# Nanobody substitutions against a Haladaptatus DUF5666 domain-containing protein

The target is a DUF5666 domain-containing protein from Haladaptatus.

Target sequence: MTLVQTLGDVELGERIRMTVDGDSTIEGEATPVDYDPEERLRVEIDGEEDSRVRRDVRADRKNGDWTTPKVRRYTPNQGDWAVRGVVTDVRIEER

Starting nanobody, numbered sequentially along the chain: EVQLVESGGGLVQPGGSLRLSCAASGVTGNIIIVGWFRQAPGKGREFVATHISADTYERTNYADSVKGRFTISRDNAGNSVYLQMNSLRAEDTAVYYCLFYVELIRRGGISPLYWGQGTQVTVSS

This is the structural model for those sequences.
Amino acid sequence: MTLVQTLGDVELGERIRMTVDGDSTIEGEATPVDYDPEERLRVEIDGEEDSRVRRDVRADRKNGDWTTPKVRRYTPNQGDWAVRGVVTDVRIEER
Amino acid sequence: EVQLVESGGGLVQPGGSLRLSCAASGVTGNIIIVGWFRQAPGKGREFVATHISADTYERTNYADSVKGRFTISRDNAGNSVYLQMNSLRAEDTAVYYCLFYVELIRRGGISPLYWGQGTQVTVSS
Repeated sequence: MTLVQTLGDVELGERIRMTVDGDSTIEGEATPVDYDPEERLRVEIDGEEDSRVRRDVRADRKNGDWTTPKVRRYTPNQGDWAVRGVVTDVRIEER
Repeated sequence: EVQLVESGGGLVQPGGSLRLSCAASGVTGNIIIVGWFRQAPGKGREFVATHISADTYERTNYADSVKGRFTISRDNAGNSVYLQMNSLRAEDTAVYYCLFYVELIRRGGISPLYWGQGTQVTVSS
């Protein structure tokens, strides 16, 4: 199963543990999950101390090929999402 | 099968320089991440540097302890990565490992991390 397929199978409220850039770990509950196997994947992950700061994982399918899933962070000051790294592993933990 | 071989380690005096190389063979996919980690005796493996190139995203990261002294670089024509280490200190003594993340994803698998076997760097007067 690909990283995209694994992330796309995440159910609302499941806990995700991801390795980013082959080194660091991000954990949190998935809300929401937006997965279209032909177009896009977006999984938002909570756990930020400031609720106005958001994190997600994004990949897009173009010409039959998926982009590498990337971790993004949104801050109110920038008003946009900034890529913070690439996902290299993912585990889904139910609690 | 992907194999990584590090070279360029050795003994050097404090303040000296070394250049590490890592050559990959058997790569059948896109190399998304190249990097260096190190491990001193009795300690865990520590991040040193990475270069990430995925789609239009490109980023180079360094551990705070090596910023300004170490430079990661990559041979775009080949599967080699380098670490230029300047102003070496005793605290830099470790076995240095290269890391590659190769994207094999079009075949439906989770892409593995590949590690080299390590090269010893010793900084001692």

All structures, and every judgement of whether a change strengthens, weakens or maintains binding, come from computation rather than measurement.

## CDR3 and the target's N-terminus

Step 1 applies p.Ile105Arg + p.Arg107Gln + p.Ser111Asn to the starting design, in which none of these CDR3 residues holds a lasting contact with the target. The modelled interface improves, and the variant becomes the template, the best design so far and the basis for further changes. Gln107 grazes target Thr2, while Arg105 and Asn111 remain unengaged. So small a change in contacts does not explain the gain.

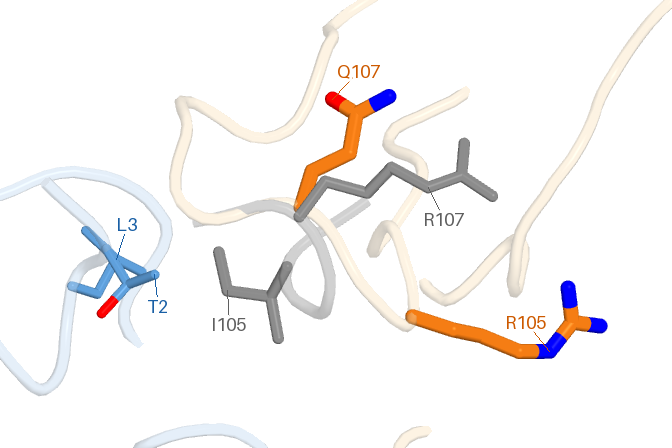
The p.Arg107Gln and p.Ile105Arg sites with target Thr2 and Leu3, showing old side chains in gray, new ones in orange and target residues in blue. In every panel, a dashed line is a polar contact in that particular model; only those that persist from model to model count as bonds in the text.

## CDR2 and the surface around target Lys70 and Val86

Step 2 tests p.Ile52Val, shortening a CDR2 side chain that rests against target Asp21 and Val86. Predicted binding is essentially unchanged, and the template stays. Val52 keeps both partners, suggesting that isoleucine's extra carbon is dispensable. New hydrogen bonds from binder Tyr57 to the backbone of target Arg84 and Gly85, and a contact between binder Arg106 and target Asp65, bring no net benefit.

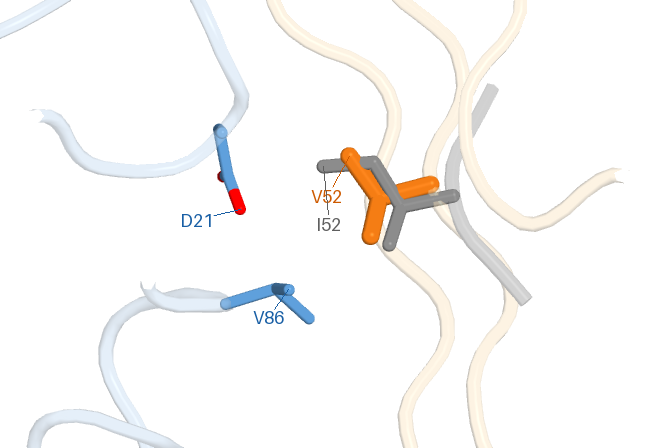
The p.Ile52Val site with target Asp21 and Val86.

Step 3 combines p.Ile52Leu + p.Asp55Glu. Ile52 meets target Asp21 and Val86, while Asp55 lies against target Thr67 and Lys70, forms a salt bridge with that lysine and hydrogen-bonds to the backbone of Thr68. By the model, the variant is far less likely to bind, and it cannot be placed reliably on the target. Both substitutions conserve chemistry but alter shape. Glutamate may overreach the site that aspartate fits, or leucine may sit poorly where β-branched residues are accepted.

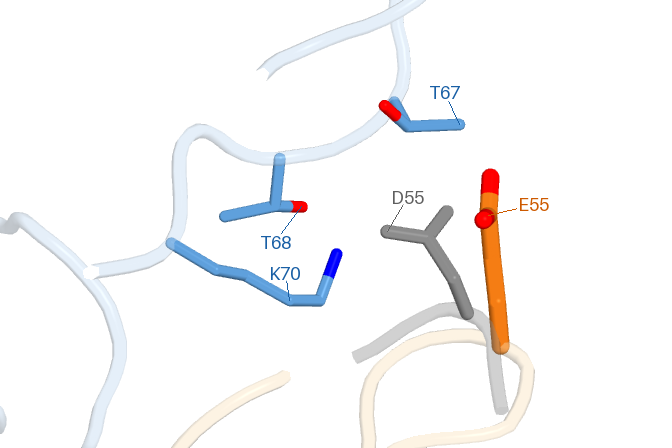
The p.Asp55Glu site, superimposed on the template's pose, with target Thr67, Thr68 and Lys70.

Step 4 introduces p.Ala54Gly + p.Tyr57Leu. Ala54 touches target Thr68, and the Tyr57 ring covers target Lys70, Val83, Gly85 and Val86. The modelled interface deteriorates sharply, with no dependable binding orientation. A flat ring can lie close over a strand at a glycine, which leucine probably cannot imitate. Glycine at binder position 54 also removes a methyl contact and may loosen CDR2.

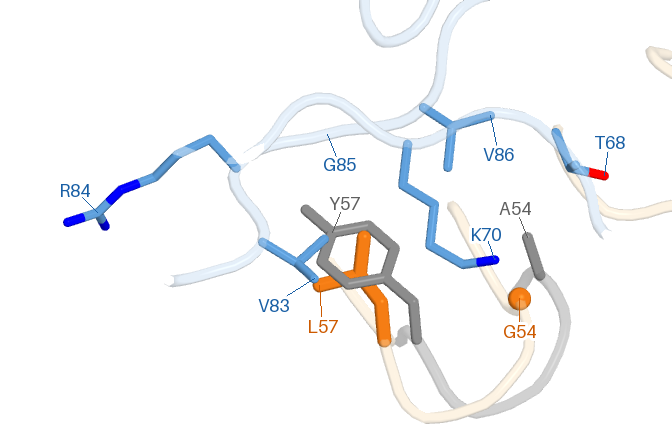
The p.Tyr57Leu and p.Ala54Gly sites with target Thr68, Lys70 and Val83 to Val86.

## Contacts across the three loops

In step 5, p.Tyr101Pro + p.Gln107Arg replace a CDR3 residue that leans on target Thr88 and another that grazes target Thr2. The pair is predicted to impair binding severely, and the complex is left unresolved. Arg107 was compatible with docking in the starting design, so proline is the likelier cause. It lacks a backbone amide hydrogen and could distort the base of CDR3.

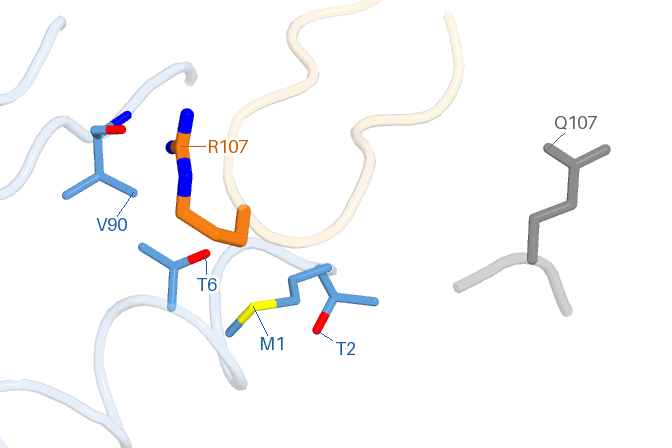
The p.Gln107Arg site, superimposed on the template's pose, with target Met1, Thr2, Thr6 and Val90.

Step 6 makes p.Ile33Pro + p.Tyr101His + p.Arg105Ile. Ile33 of CDR1 contacts target Asp21, Tyr101 contacts target Thr88, and Arg105 has no regular partner. This variant is greatly inferior by the score and yields no trustworthy arrangement of the two proteins. Ile105 merely restores a starting residue, which points toward the proline, a possible disruption of the CDR1 backbone, or the smaller, more polar histidine ring.

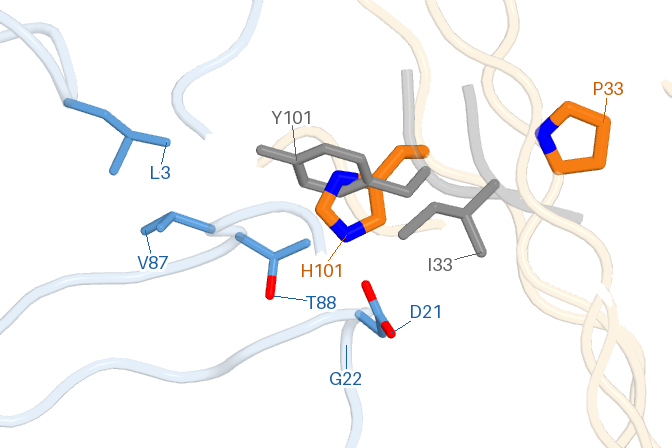
The p.Tyr101His and p.Ile33Pro sites, superimposed on the template's pose, with target Leu3, Asp21, Gly22, Val87 and Thr88.

Step 7 brings together p.Ala54Leu + p.Tyr57Phe + p.Gly108Pro. Ala54 adjoins target Thr68, Tyr57 spans target Lys70, Val83, Gly85 and Val86, and Gly108 skims target Met1, Thr2 and Gln5. The combination is expected to reduce affinity drastically, and its placement is uncertain. Leucine may crowd target Thr68, phenylalanine gives up a hydroxyl, and proline restricts a flexible part of CDR3. Any of these could contribute.

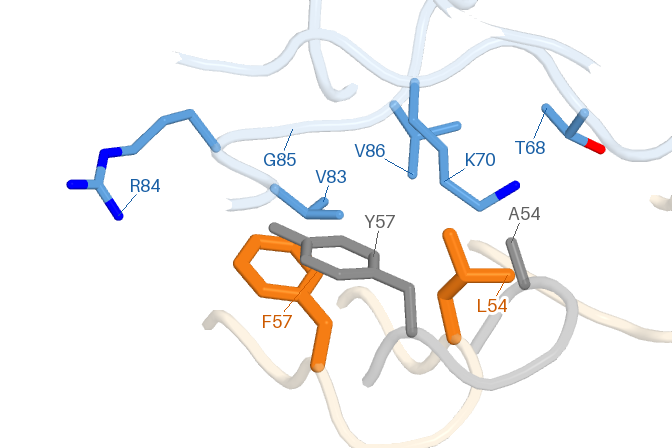
The p.Tyr57Phe and p.Ala54Leu sites with target Thr68, Lys70 and Val83 to Val86.

Step 8 is the single substitution p.Pro112Tyr, at a CDR3 position with no persistent target contact. The variant is more likely to bind, by the model, and becomes the template. Tyr112 also stays clear of the target, but binder Tyr101 now reaches target Gly22, binder Glu103 settles against target Thr68, and binder Arg105 forms a main-chain hydrogen bond with target Trp66. Binder Arg59 loses its hydrogen bond to the backbone of target Arg84. The benefit appears indirect, perhaps because removing proline lets CDR3 adopt a better-fitting shape.

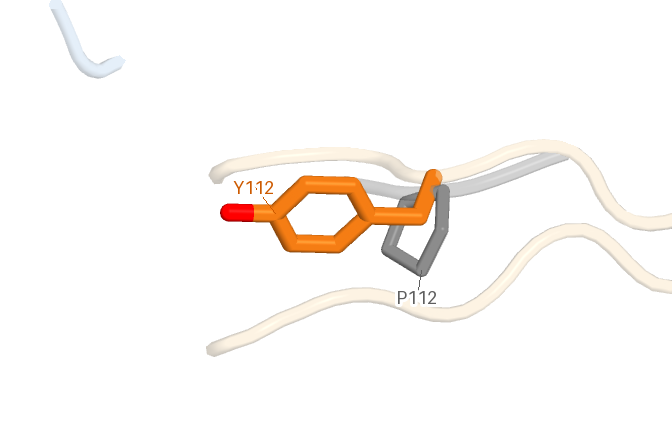
The p.Pro112Tyr site, with no target residue near enough to be drawn.

Step 9 examines p.Ile32Gly + p.Gly109Asp. Ile32 only brushes target Thr68, whereas Gly109 shares a backbone-to-backbone hydrogen bond with target Leu3, in the N-terminal helix. Predicted binding falls steeply, and no credible complex emerges. Such a close backbone approach may leave little room for a side chain at binder position 109, although stripping Ile32 could also destabilize CDR1.

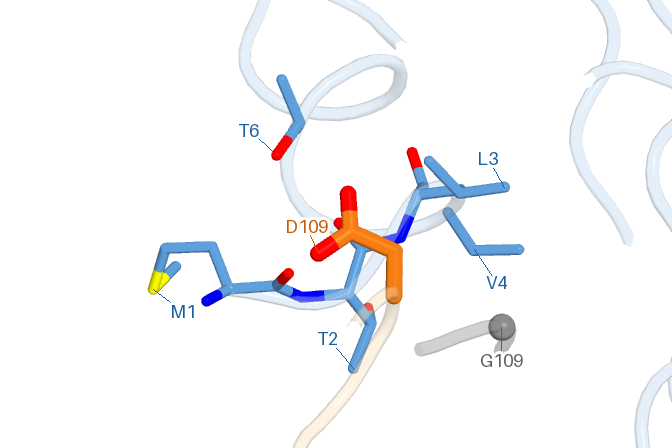
The p.Gly109Asp site, superimposed on the template's pose, with target Met1 to Val4 and Thr6.

Step 10 pairs p.Ile32Leu + p.Tyr101Phe, changing the light contact of Ile32 with target Thr68 and the ring that meets target Gly22 and Thr88. The result is about equivalent by the score, so the template is retained. Leu32 engages Thr68 more fully, Phe101 keeps only Thr88, and the nanobody shifts. Binder Phe47 gains target Asp23, and binder Tyr57 touches and hydrogen-bonds to target Asp21. Meanwhile, binder Ala54 and Asp55 lose contacts with target Thr67 and Thr68, so gains and losses seem to cancel.

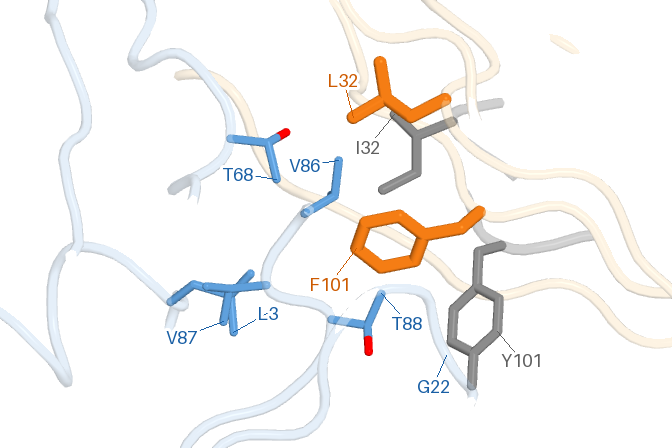
The p.Tyr101Phe and p.Ile32Leu sites with target Leu3, Gly22, Thr68 and Val86 to Thr88.

Step 11 applies p.Ala54Arg + p.Gly109Asn to the alanine beside target Thr68 and the glycine bonded to the backbone of target Leu3. The model makes this variant much less likely to bind and finds no convincing way to dock it. Both substitutions add bulk where small residues approach the target closely, and arginine would also bring positive charge near target Lys70. Crowding is plausible at either site, but neither is tested alone.

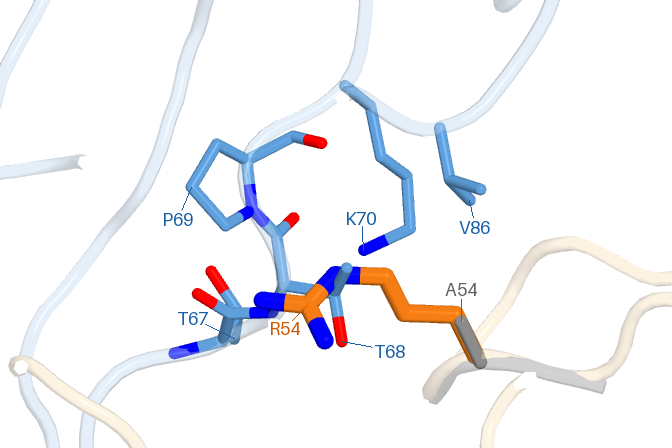
The p.Ala54Arg site, superimposed on the template's pose, with target Thr67 to Lys70 and Val86.

## The region around target Asp21 and Thr88

Step 12 combines p.Ile52Val + p.Leu104Asp. Ile52 still rests on target Asp21 and Val86, and Leu104 in CDR3 has no stable partner. The pair is expected to enhance affinity and is carried into the template. Val52 preserves both contacts, and Asp104 makes none of its own. Binder Tyr57 and framework Asn61 now hydrogen-bond to target Asp21, while framework Phe47 meets target Asp23. Valine alone was neutral on an earlier template, so the gain may reflect Asp104 or the combination, possibly through a small adjustment in how the nanobody sits.

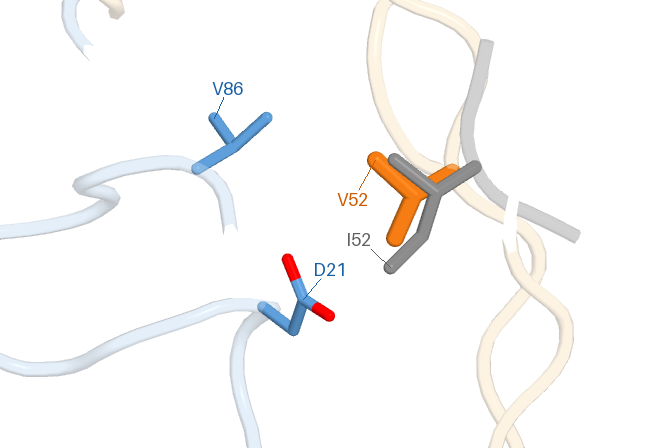
The p.Ile52Val site with target Asp21 and Val86.

Step 13 tests p.Asn30Ser + p.Tyr101Gly. Asn30 in CDR1 does not engage the target, while Tyr101 lies against target Gly22 and Thr88. The variant is superior by the score and takes over as the template. Neither new residue maintains a target contact, but binder Ile33 now reaches target Thr88 and binder Tyr57 lies against target Asp21. A backbone hydrogen bond from binder Gln107 to target Thr2 disappears. Removing the ring may let neighbouring residues close in, though a contribution from Ser30 cannot be excluded.

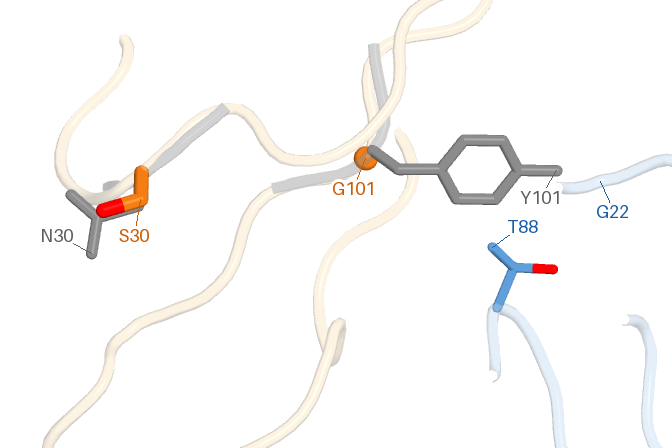
The p.Tyr101Gly and p.Asn30Ser sites with target Gly22 and Thr88.

## The CDR2 tyrosine and the CDR3 contacts

Step 14 introduces p.Tyr57Lys + p.Arg106Asn. Tyr57 hydrogen-bonds to target Asp21 and contacts it along with Lys70, Val83, Gly85 and Val86. Arg106 forms a salt bridge with target Asp65, touches Gly64 and makes hydrogen bonds involving backbone atoms with Arg61 and Asn63. The modelled interface deteriorates profoundly, leaving no well-defined complex. Two anchors are probably lost together: lysine replaces a broad ring with a positive charge near target Lys70, and asparagine cannot supply the salt bridge.

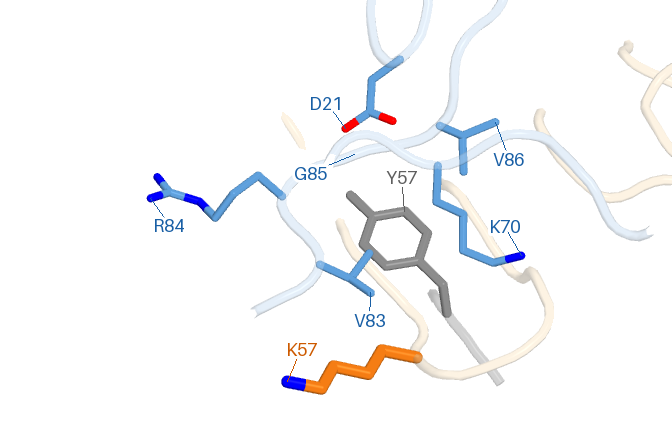
The p.Tyr57Lys site with target Asp21, Lys70 and Val83 to Val86.

Step 15 makes p.Tyr57Phe + p.Ile110Val + p.Asn111Arg. Tyr57 links target Asp21 to the patch around Gly85, and Ile110 touches target Thr88. In this template, Asn111 contacts target Thr2 and hydrogen-bonds to the backbone of Leu3. The changes are predicted to impair binding heavily, although the nanobody still docks. Phe57 keeps target Lys70, Val83, Gly85 and Val86 but loses Asp21, Val110 keeps Thr88, and Arg111 disengages. Binder Thr50 loses its hydrogen bond to the target Asp21 backbone and binder Glu103 its close fit against target Thr68, while binder Gln107 regains its bond to target Thr2. With the nonpolar contacts largely intact, the missing hydrogen bonds are the likeliest explanation.

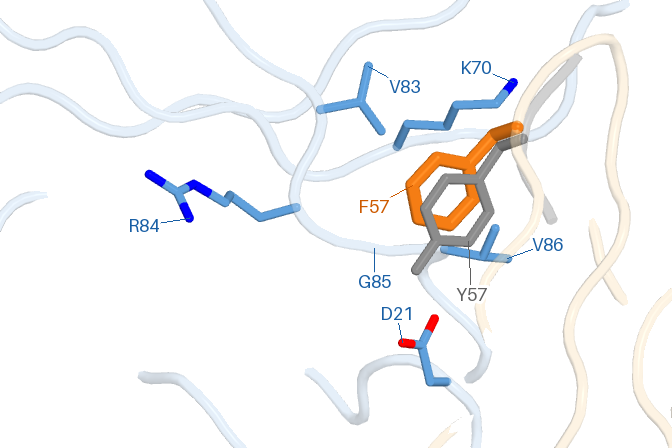
The p.Tyr57Phe site with target Asp21, Lys70 and Val83 to Val86.

Step 16 applies p.Gly101Tyr + p.Asn111Thr to a glycine without target contacts and the asparagine that holds target Thr2 and Leu3. A large reduction in affinity is expected. Tyr101 again meets target Gly22 and Thr88, while Thr111 only skims Leu3 and Thr88. Binder Ile33 loses target Thr88, and binder Thr50 and Tyr57 lose their hydrogen bonds to target Asp21, although the Gln107 bond to target Thr2 returns. The ring may prop the surfaces apart, consistent with step 13, and threonine apparently fails to replace the asparagine amide.

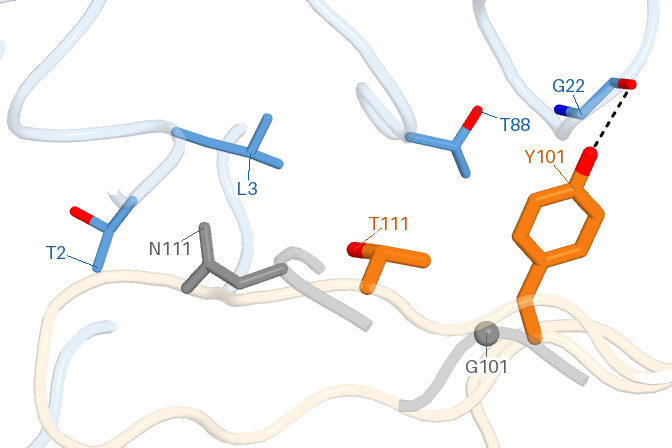
The p.Asn111Thr and p.Gly101Tyr sites with target Thr2, Leu3, Gly22 and Thr88.

Step 17 tests p.Tyr57Ala alone, removing the side chain that contacts target Asp21, Lys70, Val83, Gly85 and Val86. The variant is far inferior by the score, and its position on the target cannot be established. This isolated change shows how strongly the prediction depends on Tyr57, presumably because a methyl group offers neither the ring's surface nor its hydrogen-bonding hydroxyl.

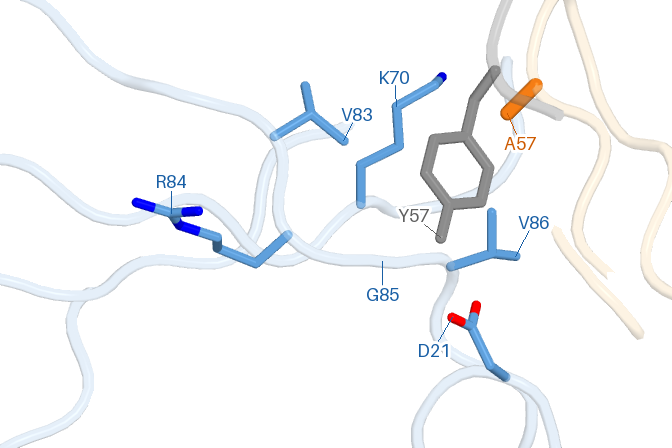
The p.Tyr57Ala site with target Asp21, Lys70 and Val83 to Val86.

## The assembled interface

The best design is the template from step 13, carrying p.Asn30Ser + p.Ile52Val + p.Tyr101Gly + p.Leu104Asp + p.Ile105Arg + p.Arg107Gln + p.Pro112Tyr + p.Ser111Asn. By the model, it is far more likely to bind than the starting nanobody, and its interface is predicted with confidence.

Final sequence: EVQLVESGGGLVQPGGSLRLSCAASGVTGSIIIVGWFRQAPGKGREFVATHVSADTYERTNYADSVKGRFTISRDNAGNSVYLQMNSLRAEDTAVYYCLFGVEDRRQGGINYLYWGQGTQVTVSS

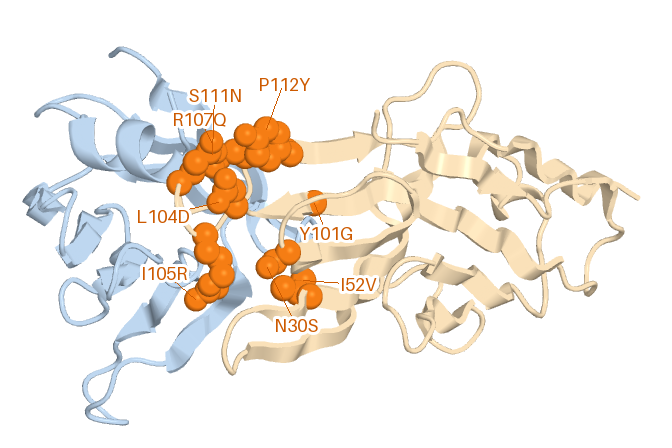
The whole final complex, with the target in pale blue, the binder in pale orange and side chains that differ from the start as orange spheres.

The predictions favor tyrosine at binder position 57, with its ring over target Lys70, Val83, Gly85 and Val86 and its hydroxyl available to target Asp21. Binder Thr50 and Asn61 add hydrogen bonds to that aspartate. Nearby, the preferred CDR2 has a β-branched hydrophobic residue at 52, a small alanine at 54 against target Thr68, and aspartate at 55 paired with target Lys70.

In CDR3, the models favor Glu103 against target Thr68, Arg105 and Arg106 along the target loop containing Asp65 and Trp66, and Asn111 bonded to the backbone of target Leu3. They also favor glycine at binder position 101, with binder Ile33 and Ile110 covering target Thr88, and tyrosine over proline at 112 despite its lack of direct contact.

The predictions argue most firmly against losing Tyr57. They also disfavor added bulk at binder positions 54 and 109, proline at 33, 101 or 108, and replacement of Asp55, Arg106 or Asn111, although these cautions rest on combined substitutions and are less certain individually.